Substitutions in a minibinder against a DUF3168 domain-containing protein

The target is a DUF3168 domain-containing protein from Actinomycetes.

Target sequence: MLVQQDAPQMVRVALRSAFPDLRVVSELPDSWASASAPVVTVISAGTPLSSVPWAREQVLVTAYAGEEPTARQIVAKVDAYLIDPVRPHGMLVTPAAGPDIVRDRDLGCFLGATTVQVATQRR

Starting binder sequence: DEIEIAISALEQLFFKVRDYSDDEELIRRLARIIYILVKLQNGGDMDVLRELLQEFLDIAQDYIDELDEGSEAYKEVKEAYEDAEDAVDAV

A model of the two together, with the target as the first chain:
């Protein structure tokens, strides 16, 4: 029986350690609004590979901020940290898509989003 | 798919090298090869893919050759290397 580690949770833990002032969560709080402090969400964005069990998981990292430069700065820092192969413990993170900046008209805010592929060290 | 299995084995070898090495240049070289392999695995030239797989092994072997044969690093990295070499040979 193969047990794969929880890649989104490993990313959240790594980001909390590297950026202790950054709020990193699995979903945007219902109370979050554009005037709130920035929040980073980290969720699974991929499906399992059919030929190699648990080879890599796609992980979506999204920074929510009221101003575009703030969202841009956060996603750039987070992406650069994750894809540096020296830094994330127990993981190898490679780019998949982004980073991109998107305006969310319903929330009146900006999103900085990056998708990465995460390989995890087997135990 | 033999290529996917080989890349996965290289990733596990990479983790062992990173566990014991503080040589950031080595770590980045190995990681860059994995990144290129992942990008090209579904549509790349097979000769290019095999060359990259072998380059990774050659670099890792050079690292292993510098280790004390009695060390935990040698034991752990060499074991992962041999598993990766077997997977690459199947490609």
């Amino acid at each position: 029986m193969l047990v794969q580690q929880d890649a989104p949770q490993m990313v959240r833990v790594a980001l909390r350690s590297a950026f202790p002032d950054l709020r990193v969560v699995s979903e945007l709080p219902d109370s979050w609004a554009s005037a709130s402090a920035p929040v980073v969400t980290v969720i699974s964005a991929g499906t399992p590979l059919s030929s190699v069990p648990w080879a890599r998981e796609q992980v979506l990292v999204t920074a929510y901020a009221g101003e575009e430069p703030t969202a841009r700065q956060i996603v750039a820092k987070v992406d650069a940290y994750l894809i540096d192969p020296v830094r994330p413990h127990g993981m190898l993170v490679t780019p998949a898509a982004g980073p991109d900046i998107v305006r969310d008209r319903d929330l009146g805010c900006f999103l900085g989003a990056t998708t990465v592929q995460v390989a995890t060290q087997r135990r | 798919d033999e290529i996917e299995i080989a890349i996965s084995a290289l990733e596990q070898l990479f983790f062992k090298v990173r566990d014991y090495s503080d040589d950031e240049e080595l770590i980045r070289r190995l990681a860059r090869i994995i990144y290129i392999l992942v990008k090209l695995q579904n549509g790349g030239d097979m000769d290019v893919l095999r060359e990259l797989l072998q380059e990774f092994l050659d670099i890792a072997q050079d690292y292993i050759d510098e280790l004390d044969e009695g060390s935990e690093a040698y034991k752990e990295v060499k074991e992962a290397y041999e598993d990766a070499e077997d997977a690459v040979d199947a490609v």

All structures and binding effects described here are computed predictions, not experimental measurements.

Problem: With the starting binder as the baseline, what does F15S+A31L do?

Solution: The variant is predicted to bind far more weakly, with no reliable pose. F15, in the binder's first helix, lies against target M91, L92 and A119 to Q121, a surface serine is probably too small to cover. Leucine may also crowd target P85, which A31 touches from the second helix.

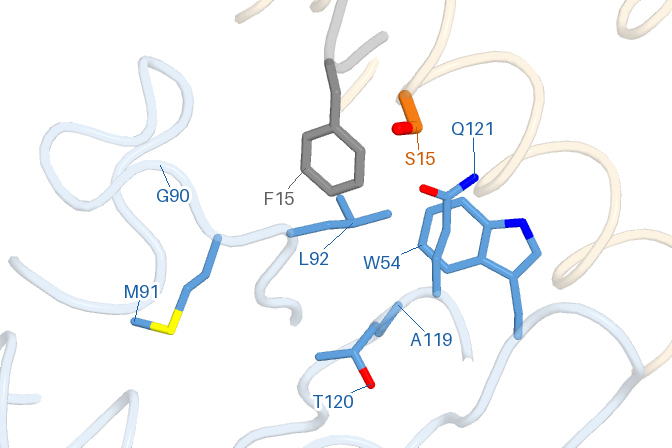
F15S near target M91, L92 and A119 to Q121, with the old side chain gray, the new one orange and target residues blue. Only one of the repeated predictions is pictured each time, with dashes for its possible hydrogen bonds; the text goes by what most predictions agree on, which may be fewer bonds.

Problem: How does Q12K+F15Y fare?

Solution: It is expected to be a much weaker binder. Binder Q12 hydrogen-bonds to the backbone of target T120 and R122, whereas lysine only grazes target W54. Y15 gains backbone hydrogen bonds to target L92 and A119, but these apparently cannot compensate.

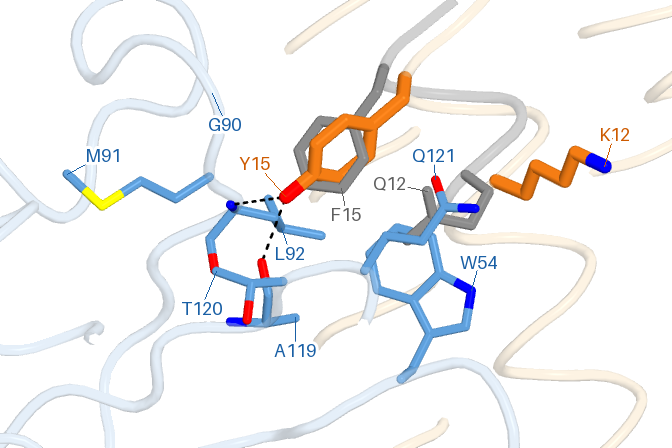
F15Y and Q12K near target W54, L92, A119 and T120.

Problem: What happens with Q12Y+R28I?

Solution: The pair is predicted to be strongly deleterious, and its placement is uncertain. Tyrosine lacks the amide with which binder Q12 engages the target backbone, and isoleucine cannot keep binder R28's salt bridge to target D84. Either loss could be responsible.

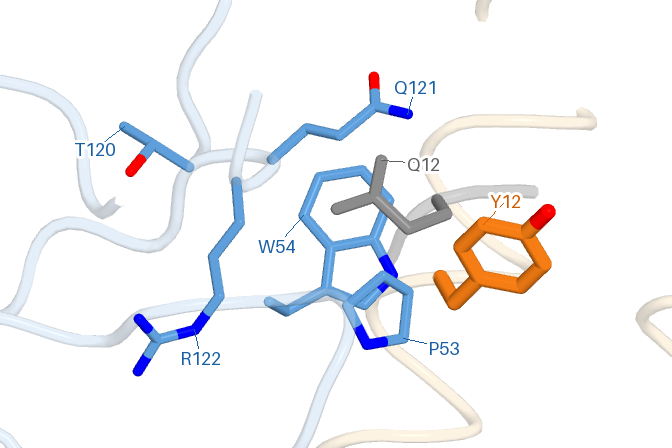
Q12Y near target W54, T120 and R122.

Problem: What is the effect of F14L+R18W?

Solution: It underperforms badly in silico, without a dependable pose. Binder F14 rests on target L92, while R18 hydrogen-bonds to the backbone of target P85, P88 and M91. Arginine suits such a cluster of carbonyls, which tryptophan is unlikely to satisfy.

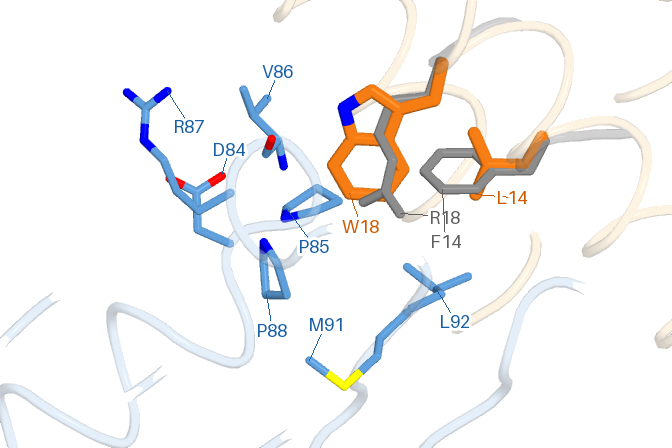
R18W and F14L, overlaid on the earlier design's pose, near target P85, P88, M91 and L92.

Problem: How does E11I+I34E compare with the baseline?

Solution: It is predicted to bind far worse. I11 trades a salt bridge to target R56 for contact with target W54. E34 pairs with R56 instead, giving up its packing on target L92. Binder Q12 also loses its backbone hydrogen bonds, so the relocated charge seems a poor replacement.

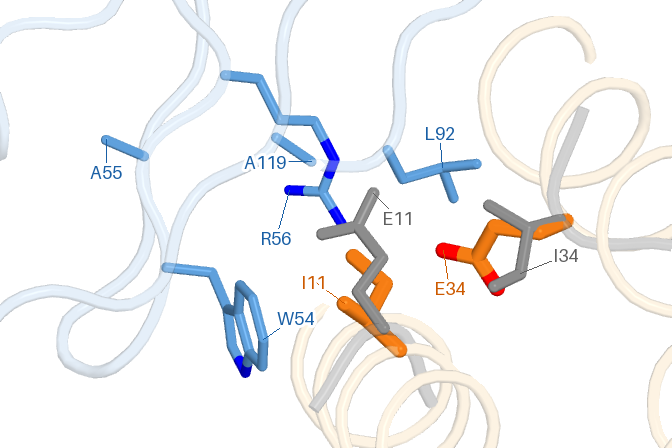
E11I and I34E near target W54, R56 and L92.

Problem: What does I7A+E11I do?

Solution: This is expected to be a far weaker binder. Binder I7 only brushes target R56, and alanine makes no lasting contact. I11 again settles on target W54 while binder S8 and Q12 lose their hydrogen bonds to target R122, suggesting that E11 helps position the first helix.

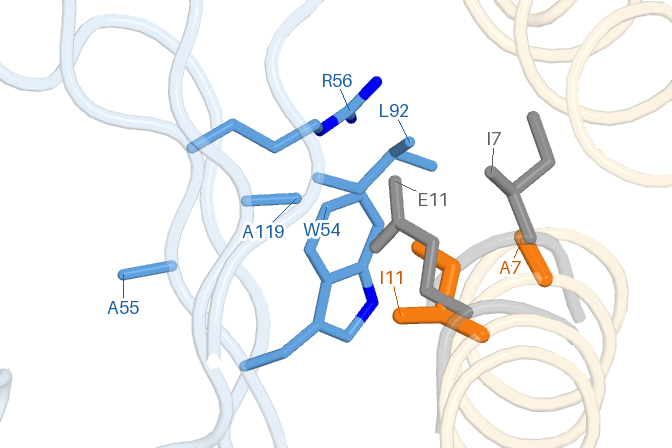
E11I and I7A near target W54, R56 and A119.

Problem: What happens with A31G+R32Y?

Solution: The variant is predicted to bind more tightly and becomes the baseline. Glycine largely withdraws from target P85, while Y32 packs against it where arginine had no steady contact. Binder F14 and R28 now reach P85 too. Removing the methyl group may let the proline nestle closer, though neither substitution is tested alone.

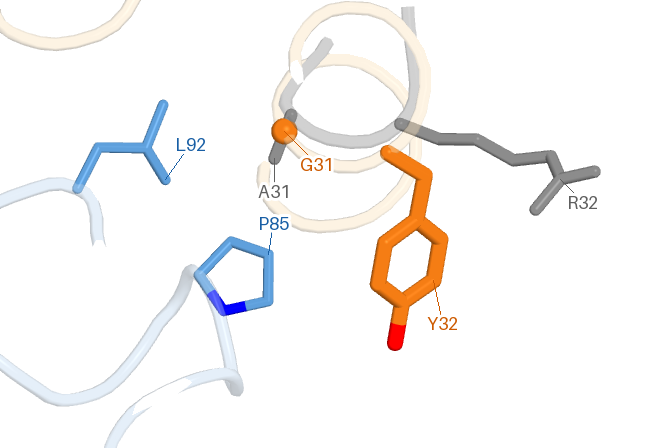
A31G and R32Y near target P85 and L92.

Problem: How does D19Q+E24F fare?

Solution: It is predicted to be highly deleterious. Q19 loses the aspartate's hydrogen bond to target Q121. F24 still touches target V86 but cannot form the glutamate's salt bridge to target R87. Either polar loss may contribute.

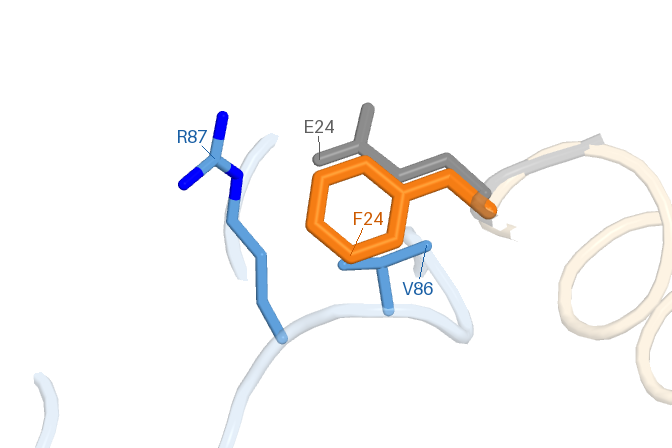
E24F near target V86 and R87.

Problem: What is the effect of D1S+Y32R?

Solution: It is predicted to be neutral, so the baseline stays. Binder residue 1 bonds to target S51 through backbone, which serine preserves. Restoring R32 removes the ring's contact with target P85, hinting that tyrosine is not essential to the earlier gain.

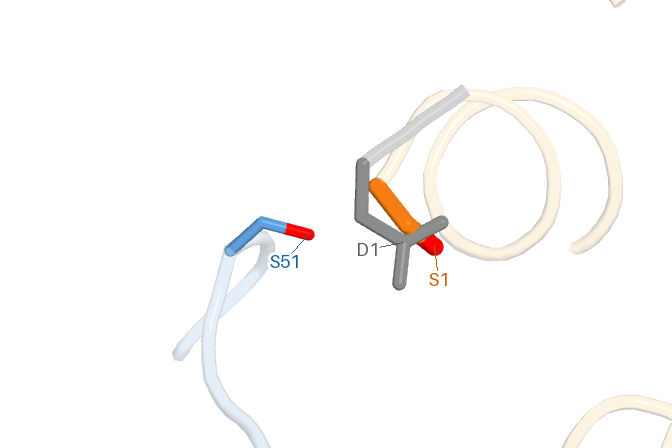
D1S near target S51.

Problem: What does E4N+I27V do?

Solution: The variant is predicted to bind about as well, and is not kept. N4 exchanges hydrogen bonds to target S50 and S51 for one to target R56. The smaller V27 still covers target P85 and V86. Both positions appear to tolerate conservative substitutions.

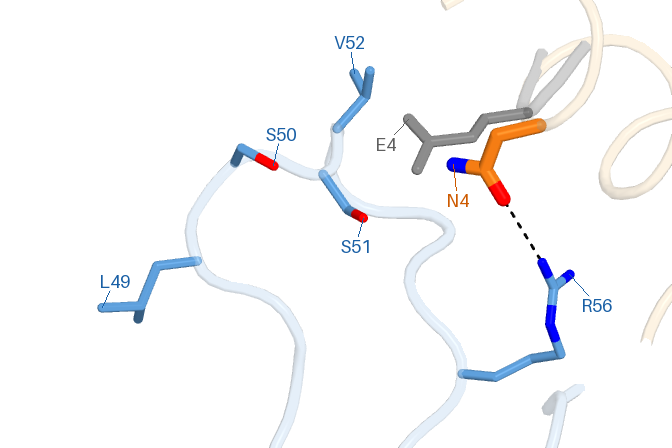
E4N near target S50, S51 and R56.

Problem: How does E11M+Q12P compare?

Solution: It underperforms by a wide margin in silico. M11 touches target W54 and A119 but has no charge to pair with target R56. P12 also lies on W54, without glutamine's hydrogen bonds, and proline may distort the binder's helix.

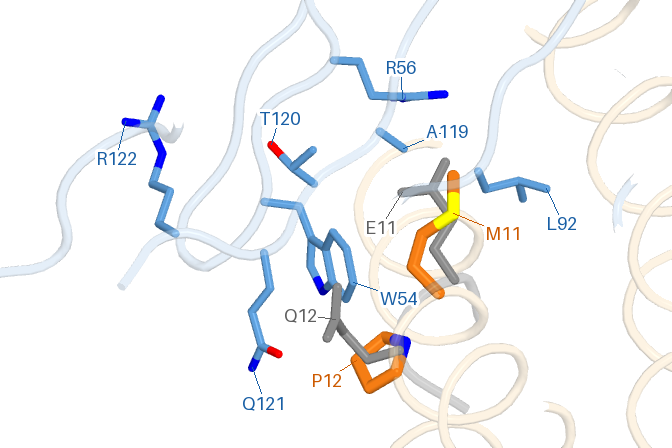
E11M and Q12P near target W54, R56, T120 and R122.

Problem: What happens with D19S+Q41Y?

Solution: The pair is predicted to bind much more weakly. S19 no longer bonds to target Q121, and Y41 loses glutamine's faint contact with target R56. The parallel with D19Q suggests that the aspartate matters, although binder D1 and E4 also lose contacts around target S50 and S51.

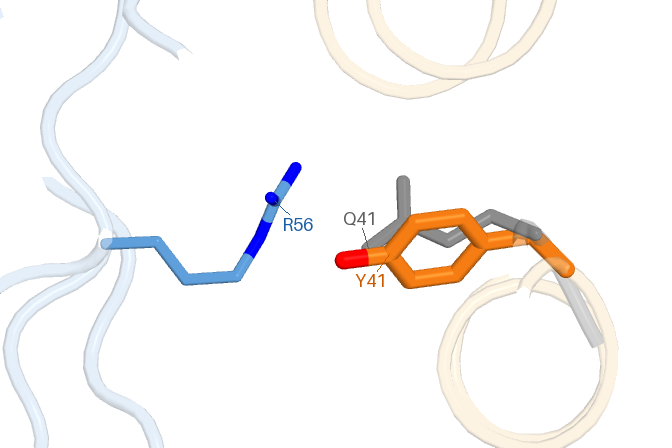
Q41Y near target R56.

Problem: What is the effect of R18L+I34F?

Solution: It is expected to be a much weaker binder, with no trustworthy pose. Leucine's side chain cannot hydrogen-bond to the target loop that binder R18 grips. Phenylalanine may also be too bulky where binder I34 meets target L92.

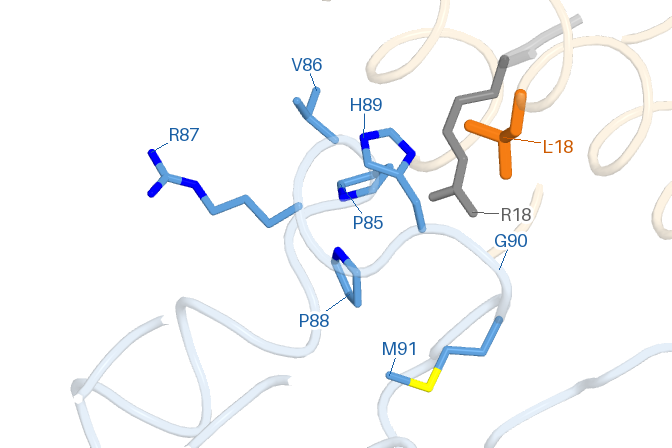
R18L near the target loop from P85 to M91.

Problem: How does R18W+I27R fare?

Solution: It is predicted to bind far worse, and no clear pose emerges. Binder R18's hydrogen-bonding group is again removed, and a charge replaces binder I27 beside the nonpolar target residues P85 and V86. The added arginine does not rescue the design.

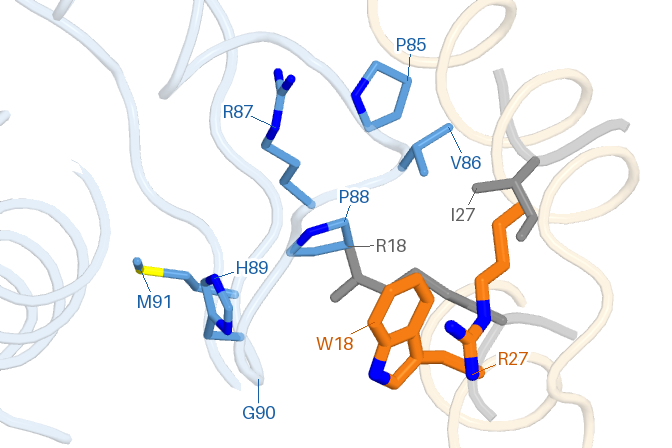
R18W and I27R near target P85, V86, P88 and M91.

Problem: What does F15K+V38A do?

Solution: This round is predicted to be strongly deleterious. K15 keeps contact with target L92 but loses M91, T120 and Q121. A38 no longer reaches target R56 and T94 as valine does. The reduced packing probably accounts for the decline.

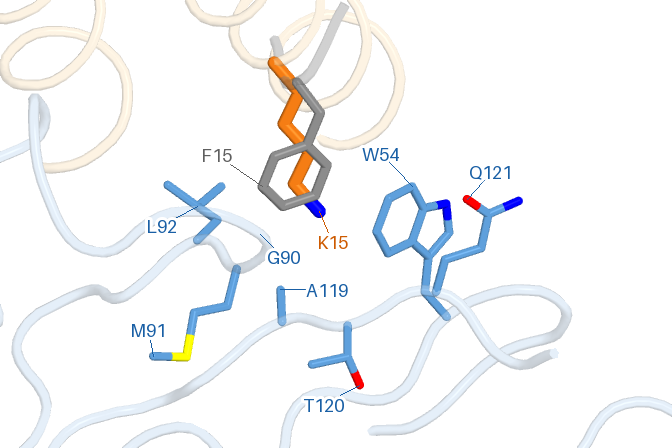
F15K near target M91, L92, T120 and Q121.

Problem: What happens with E11A+R28N?

Solution: The variant underperforms heavily in silico and cannot be placed reliably. It removes the charges that pair binder E11 with target R56 and binder R28 with target D84. Their separate contributions remain unresolved.

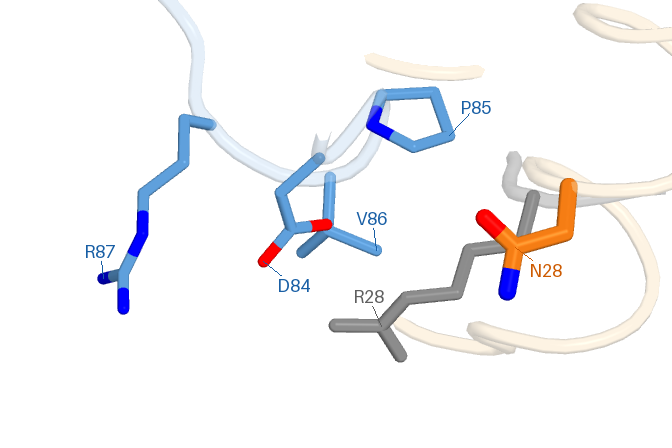
R28N near target D84, P85, V86 and R87.

Problem: How does Y35Q+I36E compare?

Solution: It is expected to be a stronger binder and becomes the baseline. Q35 keeps tyrosine's hydrogen bonds to the backbone of target I83 and V93 and its contact with T94, while shedding its other packing. Binder F15 gains contact with target G90, and binder K39 with target T94. A slimmer amide may fit this backbone better. Binder position 36 has no steady target contact before or after, so any effect there is probably indirect.

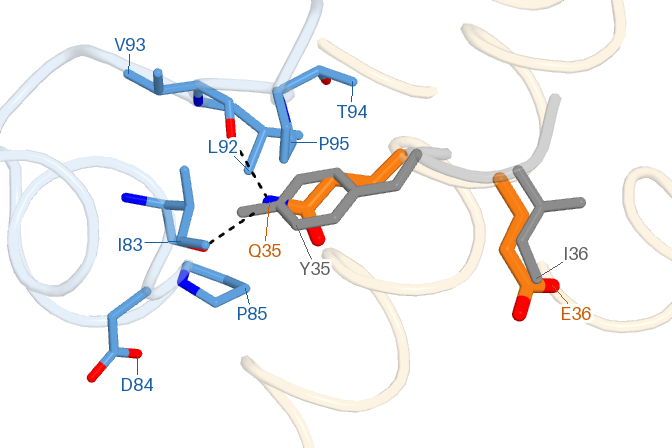
Y35Q and I36E near target I83, V93 and T94.

Problem: What is the effect of S8H+D22P?

Solution: The pair is predicted to be neutral and is not carried forward. H8 swaps serine's hydrogen bond to target R122 for packing on target W54, so that bond seems replaceable. Binder loop position 22 makes no lasting target contact with either side chain.

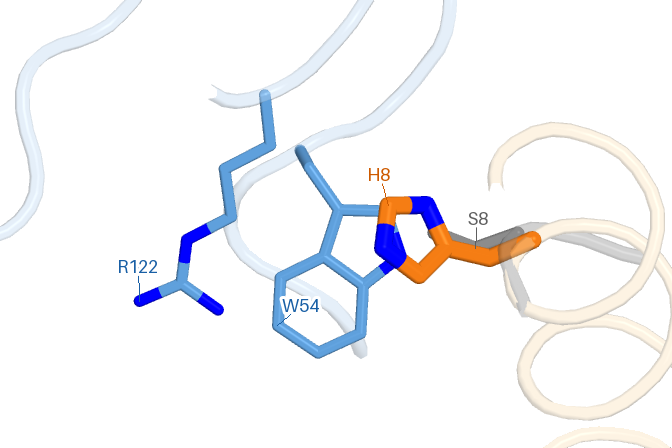
S8H near target W54 and R122.

Problem: How does I5V+E11Q fare?

Solution: It is predicted to bind more weakly. V5 loses a marginal contact with target S51. Q11 hydrogen-bonds to target R56 in place of the salt bridge and touches target W54, while binder Q12's backbone hydrogen bonds disappear. The decline is milder than with the nonpolar replacements of E11, suggesting that an amide only partly stands in for the charge.

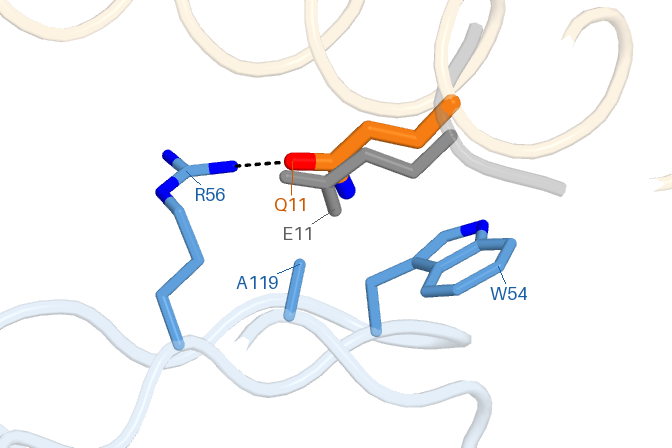
E11Q near target W54, R56 and A119.

The best design overall carries A31G+R32Y+Y35Q+I36E. It is predicted to bind far better than the starting binder, with a confidently modelled interface.

Final binder sequence: DEIEIAISALEQLFFKVRDYSDDEELIRRLGYIIQELVKLQNGGDMDVLRELLQEFLDIAQDYIDELDEGSEAYKEVKEAYEDAEDAVDAV

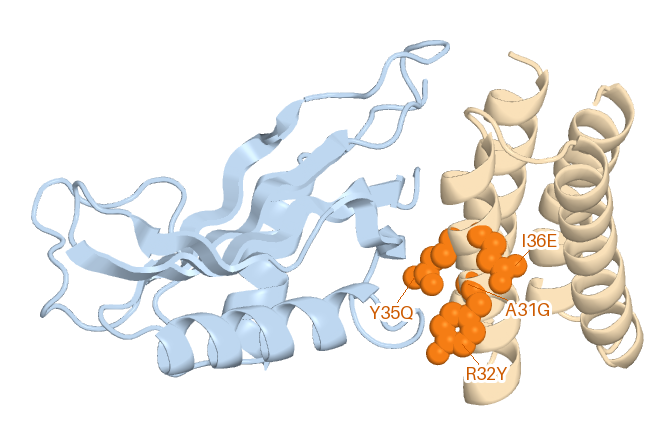
The final complex, with the target pale blue, the binder pale orange and side chains that differ from the start as orange spheres.

Because the substitutions come in pairs, preferences at single positions are inferences. On the binder's first helix, the predictions favor an acid at 11 for target R56, glutamine at 12 for the backbone of target T120 and R122, and phenylalanine at 15 over target M91 and L92. They also favor arginine at 18 for the backbone of target P85, P88 and M91, and aspartate at 19 for target Q121.

On the second helix, they favor a branched nonpolar side chain at 27 against target P85 and V86, arginine at 28 for target D84, and glycine at 31 beside target P85. Isoleucine at 34 suits target L92, glutamine at 35 the backbone of target I83 and V93, and valine at 38 target R56 and T94. Binder positions 1, 4, 8, 22 and 32 appear more forgiving.

The predictions argue against replacing F15 or R18, neutralizing E11, or trading the polar contacts of E11 and Q12 for packing on target W54.